Substitutions in a minibinder against a bacterial TNase-like protein

The starting design is a 70-residue minibinder that rests two helices against its target, a bacterial TNase-like domain-containing protein.

Target sequence: MYEYKAKVMRWIDGDTLLVEVDLGFYVKKEEKVRLARINAPELTADVPYQLRLAKSARAKAKKFCPEGSLVALQTQKERRDRYARYLAEVIHEGKNLSDYLLEIGAAKPWK

Starting binder sequence: GLSEREEIMIGLAADFAVVIKKKYSDIKSIEEKNEFIEKFVRENTTQYWNKKEVEEIIRLAKAFLRILLQ

Predicted starting complex, target first:
């Protein structure tokens, strides 16, 4: 397990965000992160209740970790999905974002 | 006060009612529309919400539908 400091740059959807990872030695790298253990509905949903839940997931995630926030990323050994996203837990102010989204019903358990 | 979870539940219930009203506007039976609410809510919420909460979303959606049809 690895832990990195990162800055939230942009929320893509309720389970995917763009971050700037601090690699130390004045090196920073943009990475796309997928939230571990959850799946949020797609923002491309064409059914109103699925779309509402997708928008709610992104809105609640952004409120929890606004753009500019400094977060901790906890990753397992270089695990990437098929879209080259790092699978990570996002910790902000001592709270796990995946746990929060599950608690409020904005995301479902995944894998 | 309403929790964030309850807030989402209420919004979903209202959306289900609106969808059923629009999609099945040619069906006059409230009982038949309510059957569609039950079906669509169960198909779309059981992965996020427990059984008791799904029943509450159904109850709220039926109540919202009654208001929308007045």
């Amino acid at each position: 397990m690895y832990e990195y400091k990162a800055k939230v740059m942009r929320w893509i959807d309720g389970d995917t965000l763009l971050v700037e990872v601090d690699l130390g030695f004045y090196v920073k790298k943009e990475e796309k992160v997928r939230l571990a253990r959850i799946n949020a509905p797609e923002l491309t949903a064409d059914v109103p209740y699925q779309l509402r839940l997708a928008k709610s997931a992104r809105a609640k995630a952004k409120k929890f970790c606004p753009e500019g926030s400094l977060v901790a990323l906890q990753t397992q050994k270089e695990r990437r999905d098929r879209y080259a996203r790092y699978l990570a837990e996002v910790i902000h102010e001592g709270k796990n974002l995946s746990d929060y989204l599950l608690e409020i019903g904005a995301a479902k358990p995944w894998k | 006060g309403l929790s964030e979870r309850e807030e989402i539940m209420i919004g979903l219930a209202a959306d289900f009612a609106v969808v059923i009203k629009k999609k099945y506007s040619d069906i006059k039976s409230i009982e038949e529309k309510n059957e569609f609410i039950e079906k669509f809510v169960r198909e779309n919420t059981t992965q996020y919400w427990n059984k008791k909460e799904v029943e509450e979303i159904i109850r709220l959606a039926k109540a919202f539908l009654r208001i929308l049809l007045q």

On the binder's first helix, Glu4, Arg5, Glu7 and Ile8 meet the region around target Lys60 and Ile104, while Gly11, Leu12, Asp15, Phe16 and Val19 face target Pro48, Tyr49 and Arg52. The second helix and the loop after it reach from target Tyr49 across Leu53 to the loop bearing Gly105 and Lys108.

All structures and outcomes here are computed, and the verdicts express predicted interface quality, untested by experiment. Each trial makes one substitution in the incumbent, the best binder so far.

1. What does W49S do in the loop after the second helix? Prediction: It ranks worse than the starting design. Binder Trp49 lies against target Gly105, and with serine the model finds no reliable binding arrangement. The small side chain probably cannot cover that stretch of backbone.

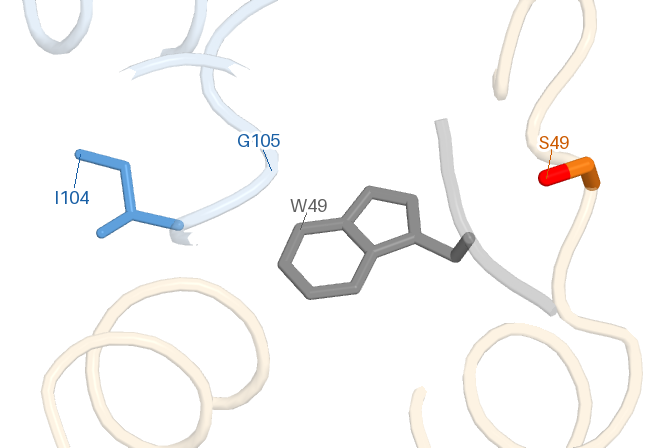
W49S is overlaid on the earlier pose, with the old side chain gray, the new one orange, and target Ile104 and Gly105 blue. Dashes in these pictures mark polar contacts in a single prediction; the description keeps to bonds found in a majority of the models.

2. How does F16V fare in the first helix? Prediction: The variant is inferior by the score. Phenylalanine rests against target Tyr49, whereas the valine variant cannot be placed with confidence. Contact between the aromatic rings may help seat the helix.

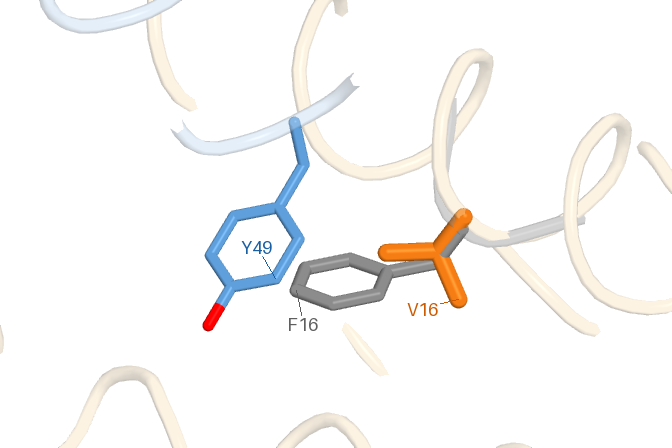
F16V is shown beside target Tyr49.

3. What follows from E7L in the first helix? Prediction: The binder is less likely to bind, by the model. Its Glu7 forms a salt bridge with target Lys60. Uncharged leucine cannot do so, which may be why the binder's position becomes uncertain.

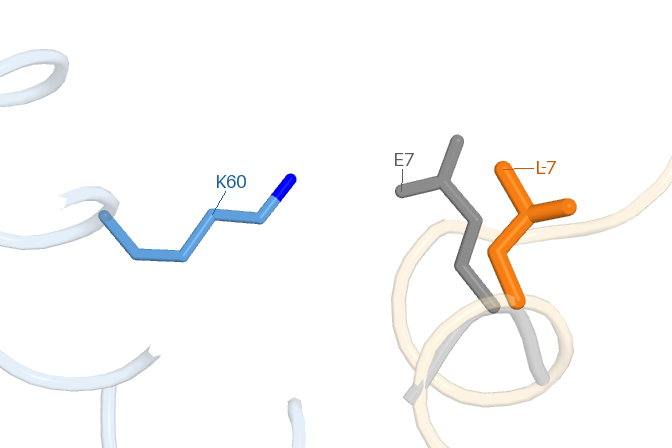
E7L is overlaid on the earlier pose near target Lys60.

4. Does Y48M, in the second helix, help or hurt? Prediction: It is expected to be deleterious. The tyrosine touches target Pro41, Leu53, Ala107 and Lys108, and methionine yields no dependable complex. A flexible chain seems a poor replacement for a broad ring here.

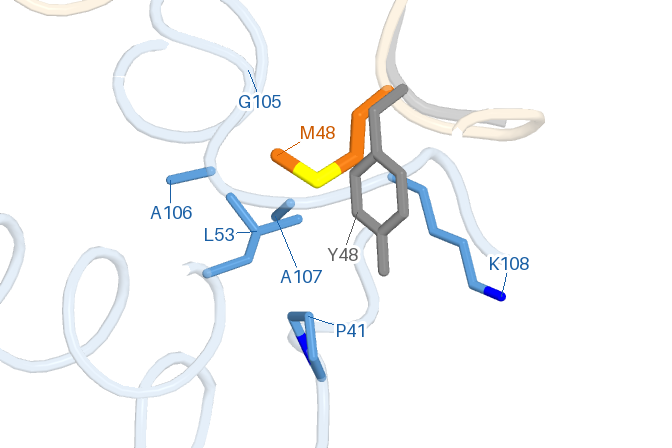
Y48M is overlaid on the earlier pose among target Pro41, Leu53, Ala107 and Lys108.

5. Where does G11L, in the first helix, rank? Prediction: It ranks worse than the incumbent. The glycine backbone hydrogen-bonds to target Arg52, and with leucine no convincing pose emerges. A branched, nonpolar side chain may sit poorly beside that charged residue.

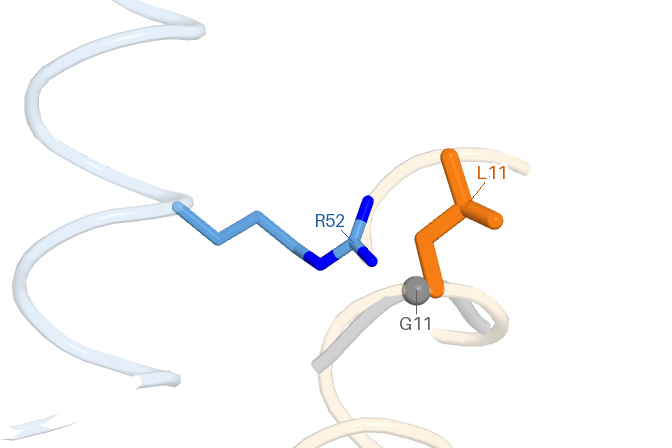
G11L is overlaid on the earlier pose beside target Arg52.

6. What is the effect of R5A, early in the first helix? Prediction: By the model, binding becomes less likely. Arginine hydrogen-bonds to the backbone of target Leu102 and Glu103 and leans on target Ile104. The alanine variant has no trustworthy placement, plausibly because a methyl group cannot engage the carbonyls at this helix end.

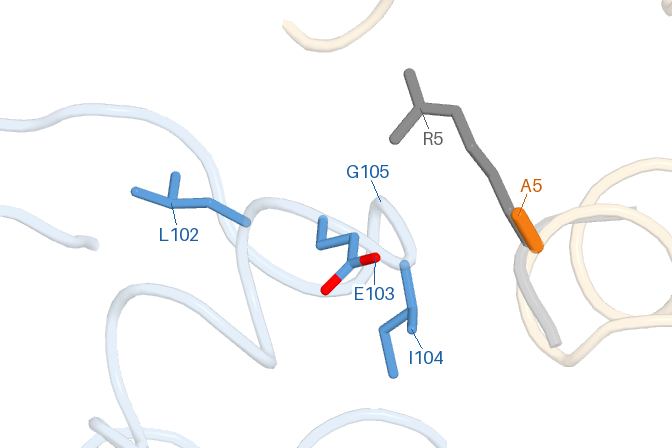
R5A is overlaid on the earlier pose near target Leu102, Glu103 and Ile104.

7. How does V19E, further along the first helix, compare? Prediction: It is expected to be neutral, and the starting design remains the incumbent. Valine touches target Pro48 and Tyr49, while glutamate keeps only the tyrosine contact. Its methylene groups may supply enough packing to compensate.

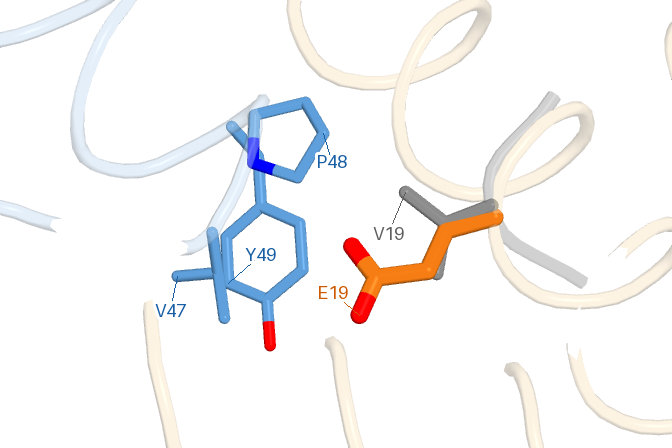
V19E is shown with target Val47, Pro48 and Tyr49.

8. What does F40E do in the second helix? Prediction: It ranks far better and becomes the incumbent. Phenylalanine only grazes target Tyr49, but glutamate both packs against it and forms a hydrogen bond, suggesting that the tyrosine's hydroxyl favors a polar partner. Elsewhere, binder Ile8, Leu12 and Asp15 gain contacts with target Ser56, Leu53 and Pro48, respectively.

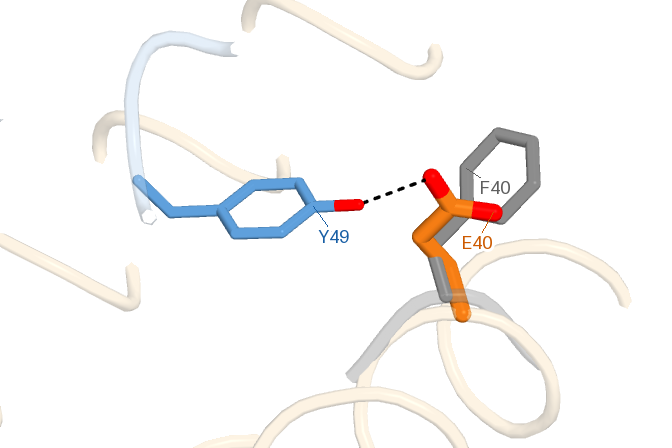
F40E is shown beside target Tyr49.

9. With binder Glu40 in place, how does V19T fare? Prediction: It is far inferior by the score. Threonine scarcely reaches target Pro48 and Tyr49, where valine sat snugly. Packing is also lost between binder Leu12 and target Leu53, and between binder Glu40 and target Tyr49. A short, polar side chain may offer too little nonpolar surface.

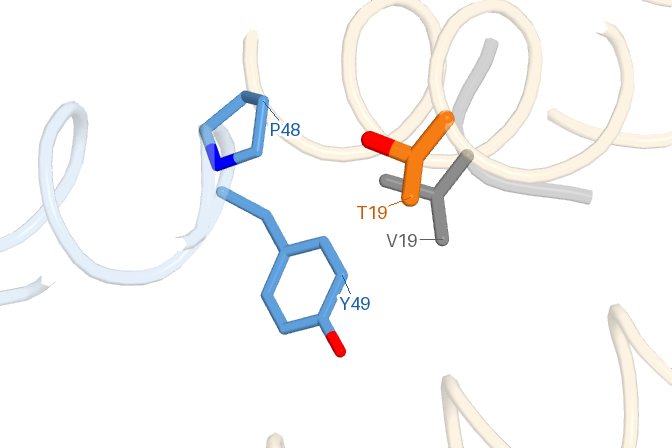
V19T is shown with target Pro48 and Tyr49.

10. What follows from Y48K in the second helix? Prediction: It is expected to be strongly deleterious. In the incumbent, the tyrosine spans target Pro41, Leu53, Ala106, Ala107 and Lys108. Lysine leaves the docking unresolved, perhaps because it removes the ring and brings charge to a largely nonpolar patch.

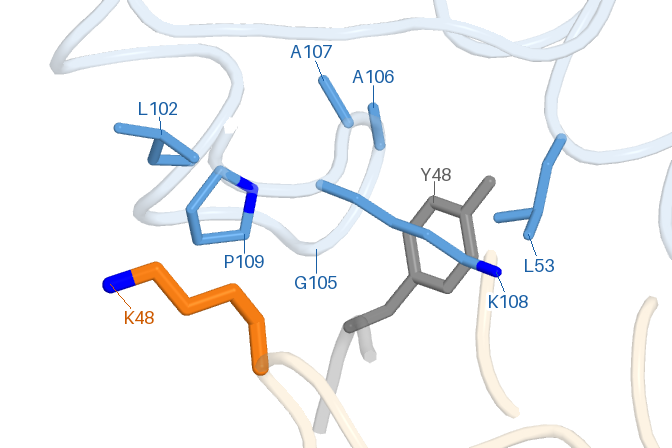
Y48K is shown with target Leu53 and the stretch from Gly105 to Pro109.

11. How does Y48R compare with the incumbent? Prediction: It ranks worse. Arginine retains the tyrosine's contacts with target Leu53, Ala107 and Lys108 but misses Pro41 and Ala106. Binder Gln47 also loses its hydrogen bond and packing with target Lys108. The flat guanidinium group appears to imitate a ring only in part.

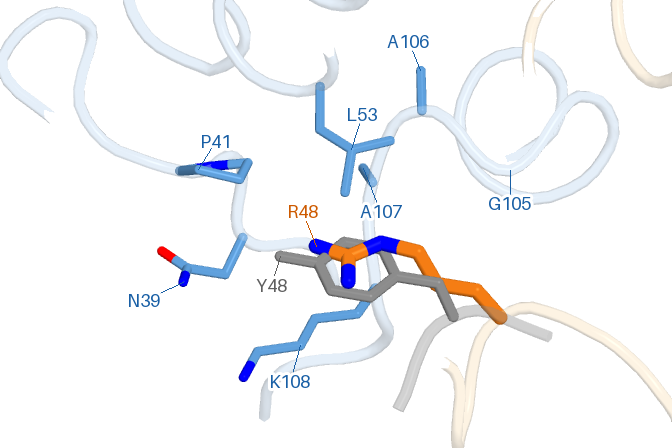
Y48R is shown among target Pro41, Leu53, Ala106, Ala107 and Lys108.

12. What is the effect of F16D in the first helix? Prediction: The variant is far less likely to bind, by the model. The ring that met target Tyr49 is gone, and no reliable complex is found. Like valine, aspartate probably lacks the necessary surface, and its charge may be costly to bury.

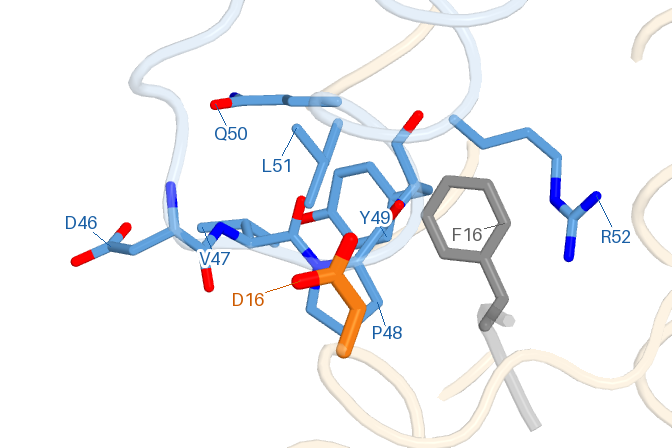
F16D is overlaid on the earlier pose beside target Tyr49 and its neighbors.

13. Does I8L, in the first helix, help or hurt? Prediction: It is expected to be beneficial and joins F40E in the incumbent. Isoleucine contacts target Ser56 and Ile104, whereas leucine meets target Arg52 and Ala106. The two are equal in size and both nonpolar, so the gain probably comes from where the chain branches.

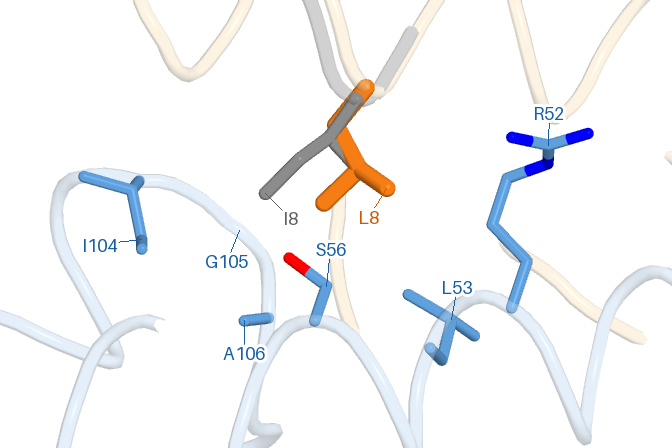
I8L is shown among target Arg52, Ser56, Ile104 and Ala106.

14. Where does T45M, in the second helix, rank? Prediction: It is superior by the score and is carried forward. Threonine makes no consistent contact with the target, but methionine reaches target Leu53. The longer side chain presumably extends the hydrophobic packing.

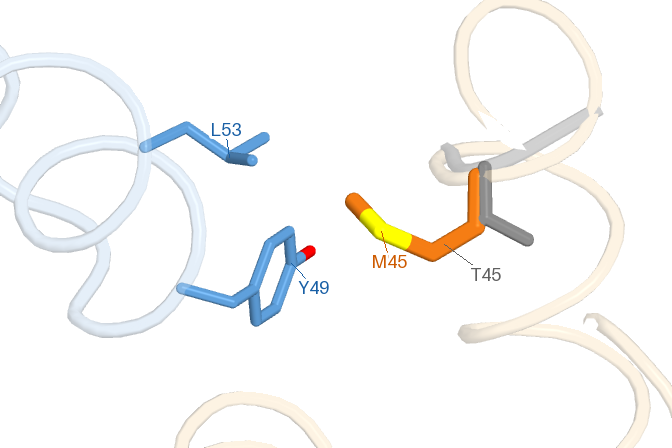
T45M is shown with target Tyr49 and Leu53.

15. What does G11E do in the first helix? Prediction: It ranks about level with the incumbent and is not kept. Packing against target Arg52 replaces glycine's backbone hydrogen bond to that residue. The exchange seems even, so this position can accommodate some side chains.

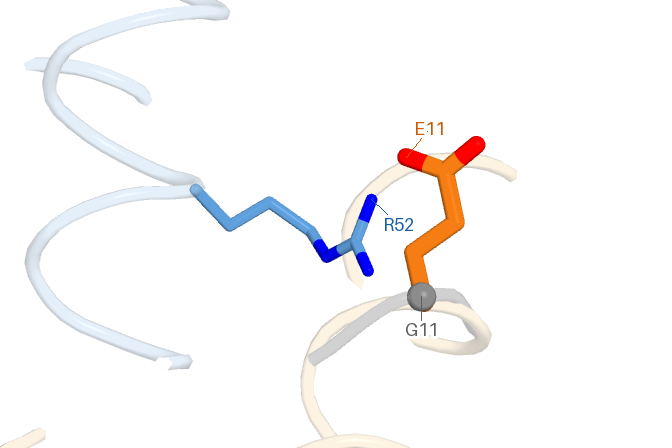
G11E is shown beside target Arg52.

16. How does L8Y fare in the first helix? Prediction: It ranks far worse. Tyrosine keeps leucine's contact with target Arg52 but trades target Ala106 for Ser56. Binder Glu4 loses its salt bridge to target Lys60 and its packing against target Lys60 and Tyr100, suggesting that the ring displaces the start of the helix.

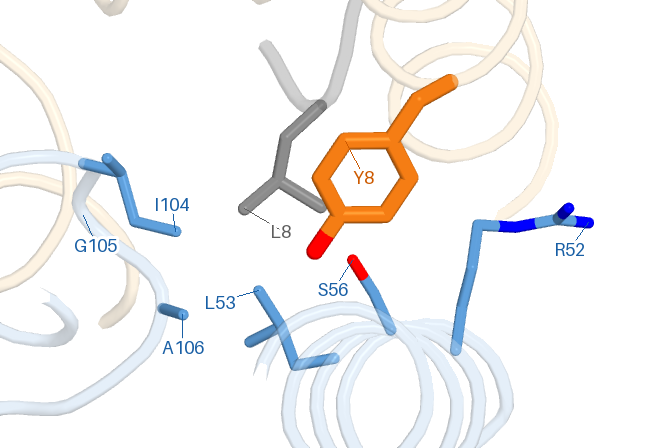
L8Y is shown among target Arg52, Ser56 and Ala106.

17. What follows from D15L, midway along the first helix? Prediction: It is expected to be severely deleterious. Aspartate nestles against target Pro48, Tyr49 and Arg52, forming a salt bridge with the arginine. With leucine the model cannot settle on a pose, probably because the charge pair is lost.

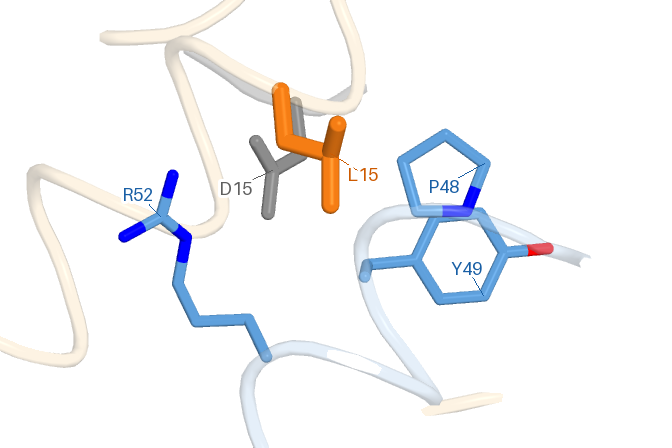
D15L is overlaid on the earlier pose near target Pro48, Tyr49 and Arg52.

18. What is the effect of L8H in the first helix? Prediction: By the score, the variant is far inferior. Histidine touches target Arg52 and Ala106 just as leucine does, so the contacts do not explain the drop.

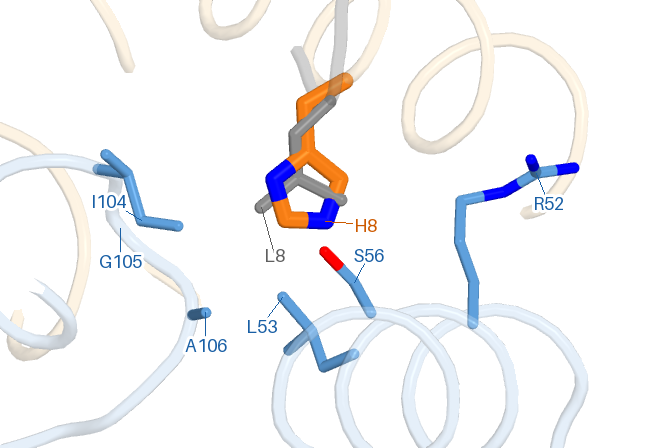
L8H is shown among target Arg52, Ser56 and Ala106.

The best design overall carries I8L, F40E and T45M. It ranks far better than the start, and its interface is predicted with confidence.

Final binder sequence: GLSEREELMIGLAADFAVVIKKKYSDIKSIEEKNEFIEKEVRENMTQYWNKKEVEEIIRLAKAFLRILLQ

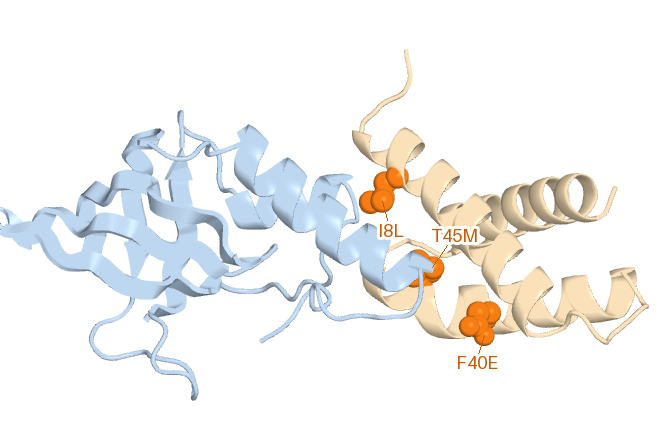
The final complex is shown with the target pale blue, the binder pale orange and the side chains that differ from the start as orange spheres.

The predictions favor a binder that surrounds target Tyr49, with an aromatic ring at binder position 16, a hydrogen-bonding glutamate at 40 and a side chain able to pack at 19. Near target Arg52 and Leu53, they favor leucine at binder position 8 and methionine at 45, alongside Leu12. They also favor acidic binder residues at 7 and 15, paired with target Lys60 and Arg52, and arginine at 5 to engage the target's backbone. Against the target loop from Gly105 to Lys108, the binder's aromatic Tyr48 and Trp49 outrank every replacement tried.

By the same predictions, a binder should avoid giving up those rings or charged side chains, and should avoid tyrosine or histidine at 8, leucine at 11 and threonine at 19. Glutamate is tolerated at 11 and 19 in the designs where it is tried, but brings no predicted gain.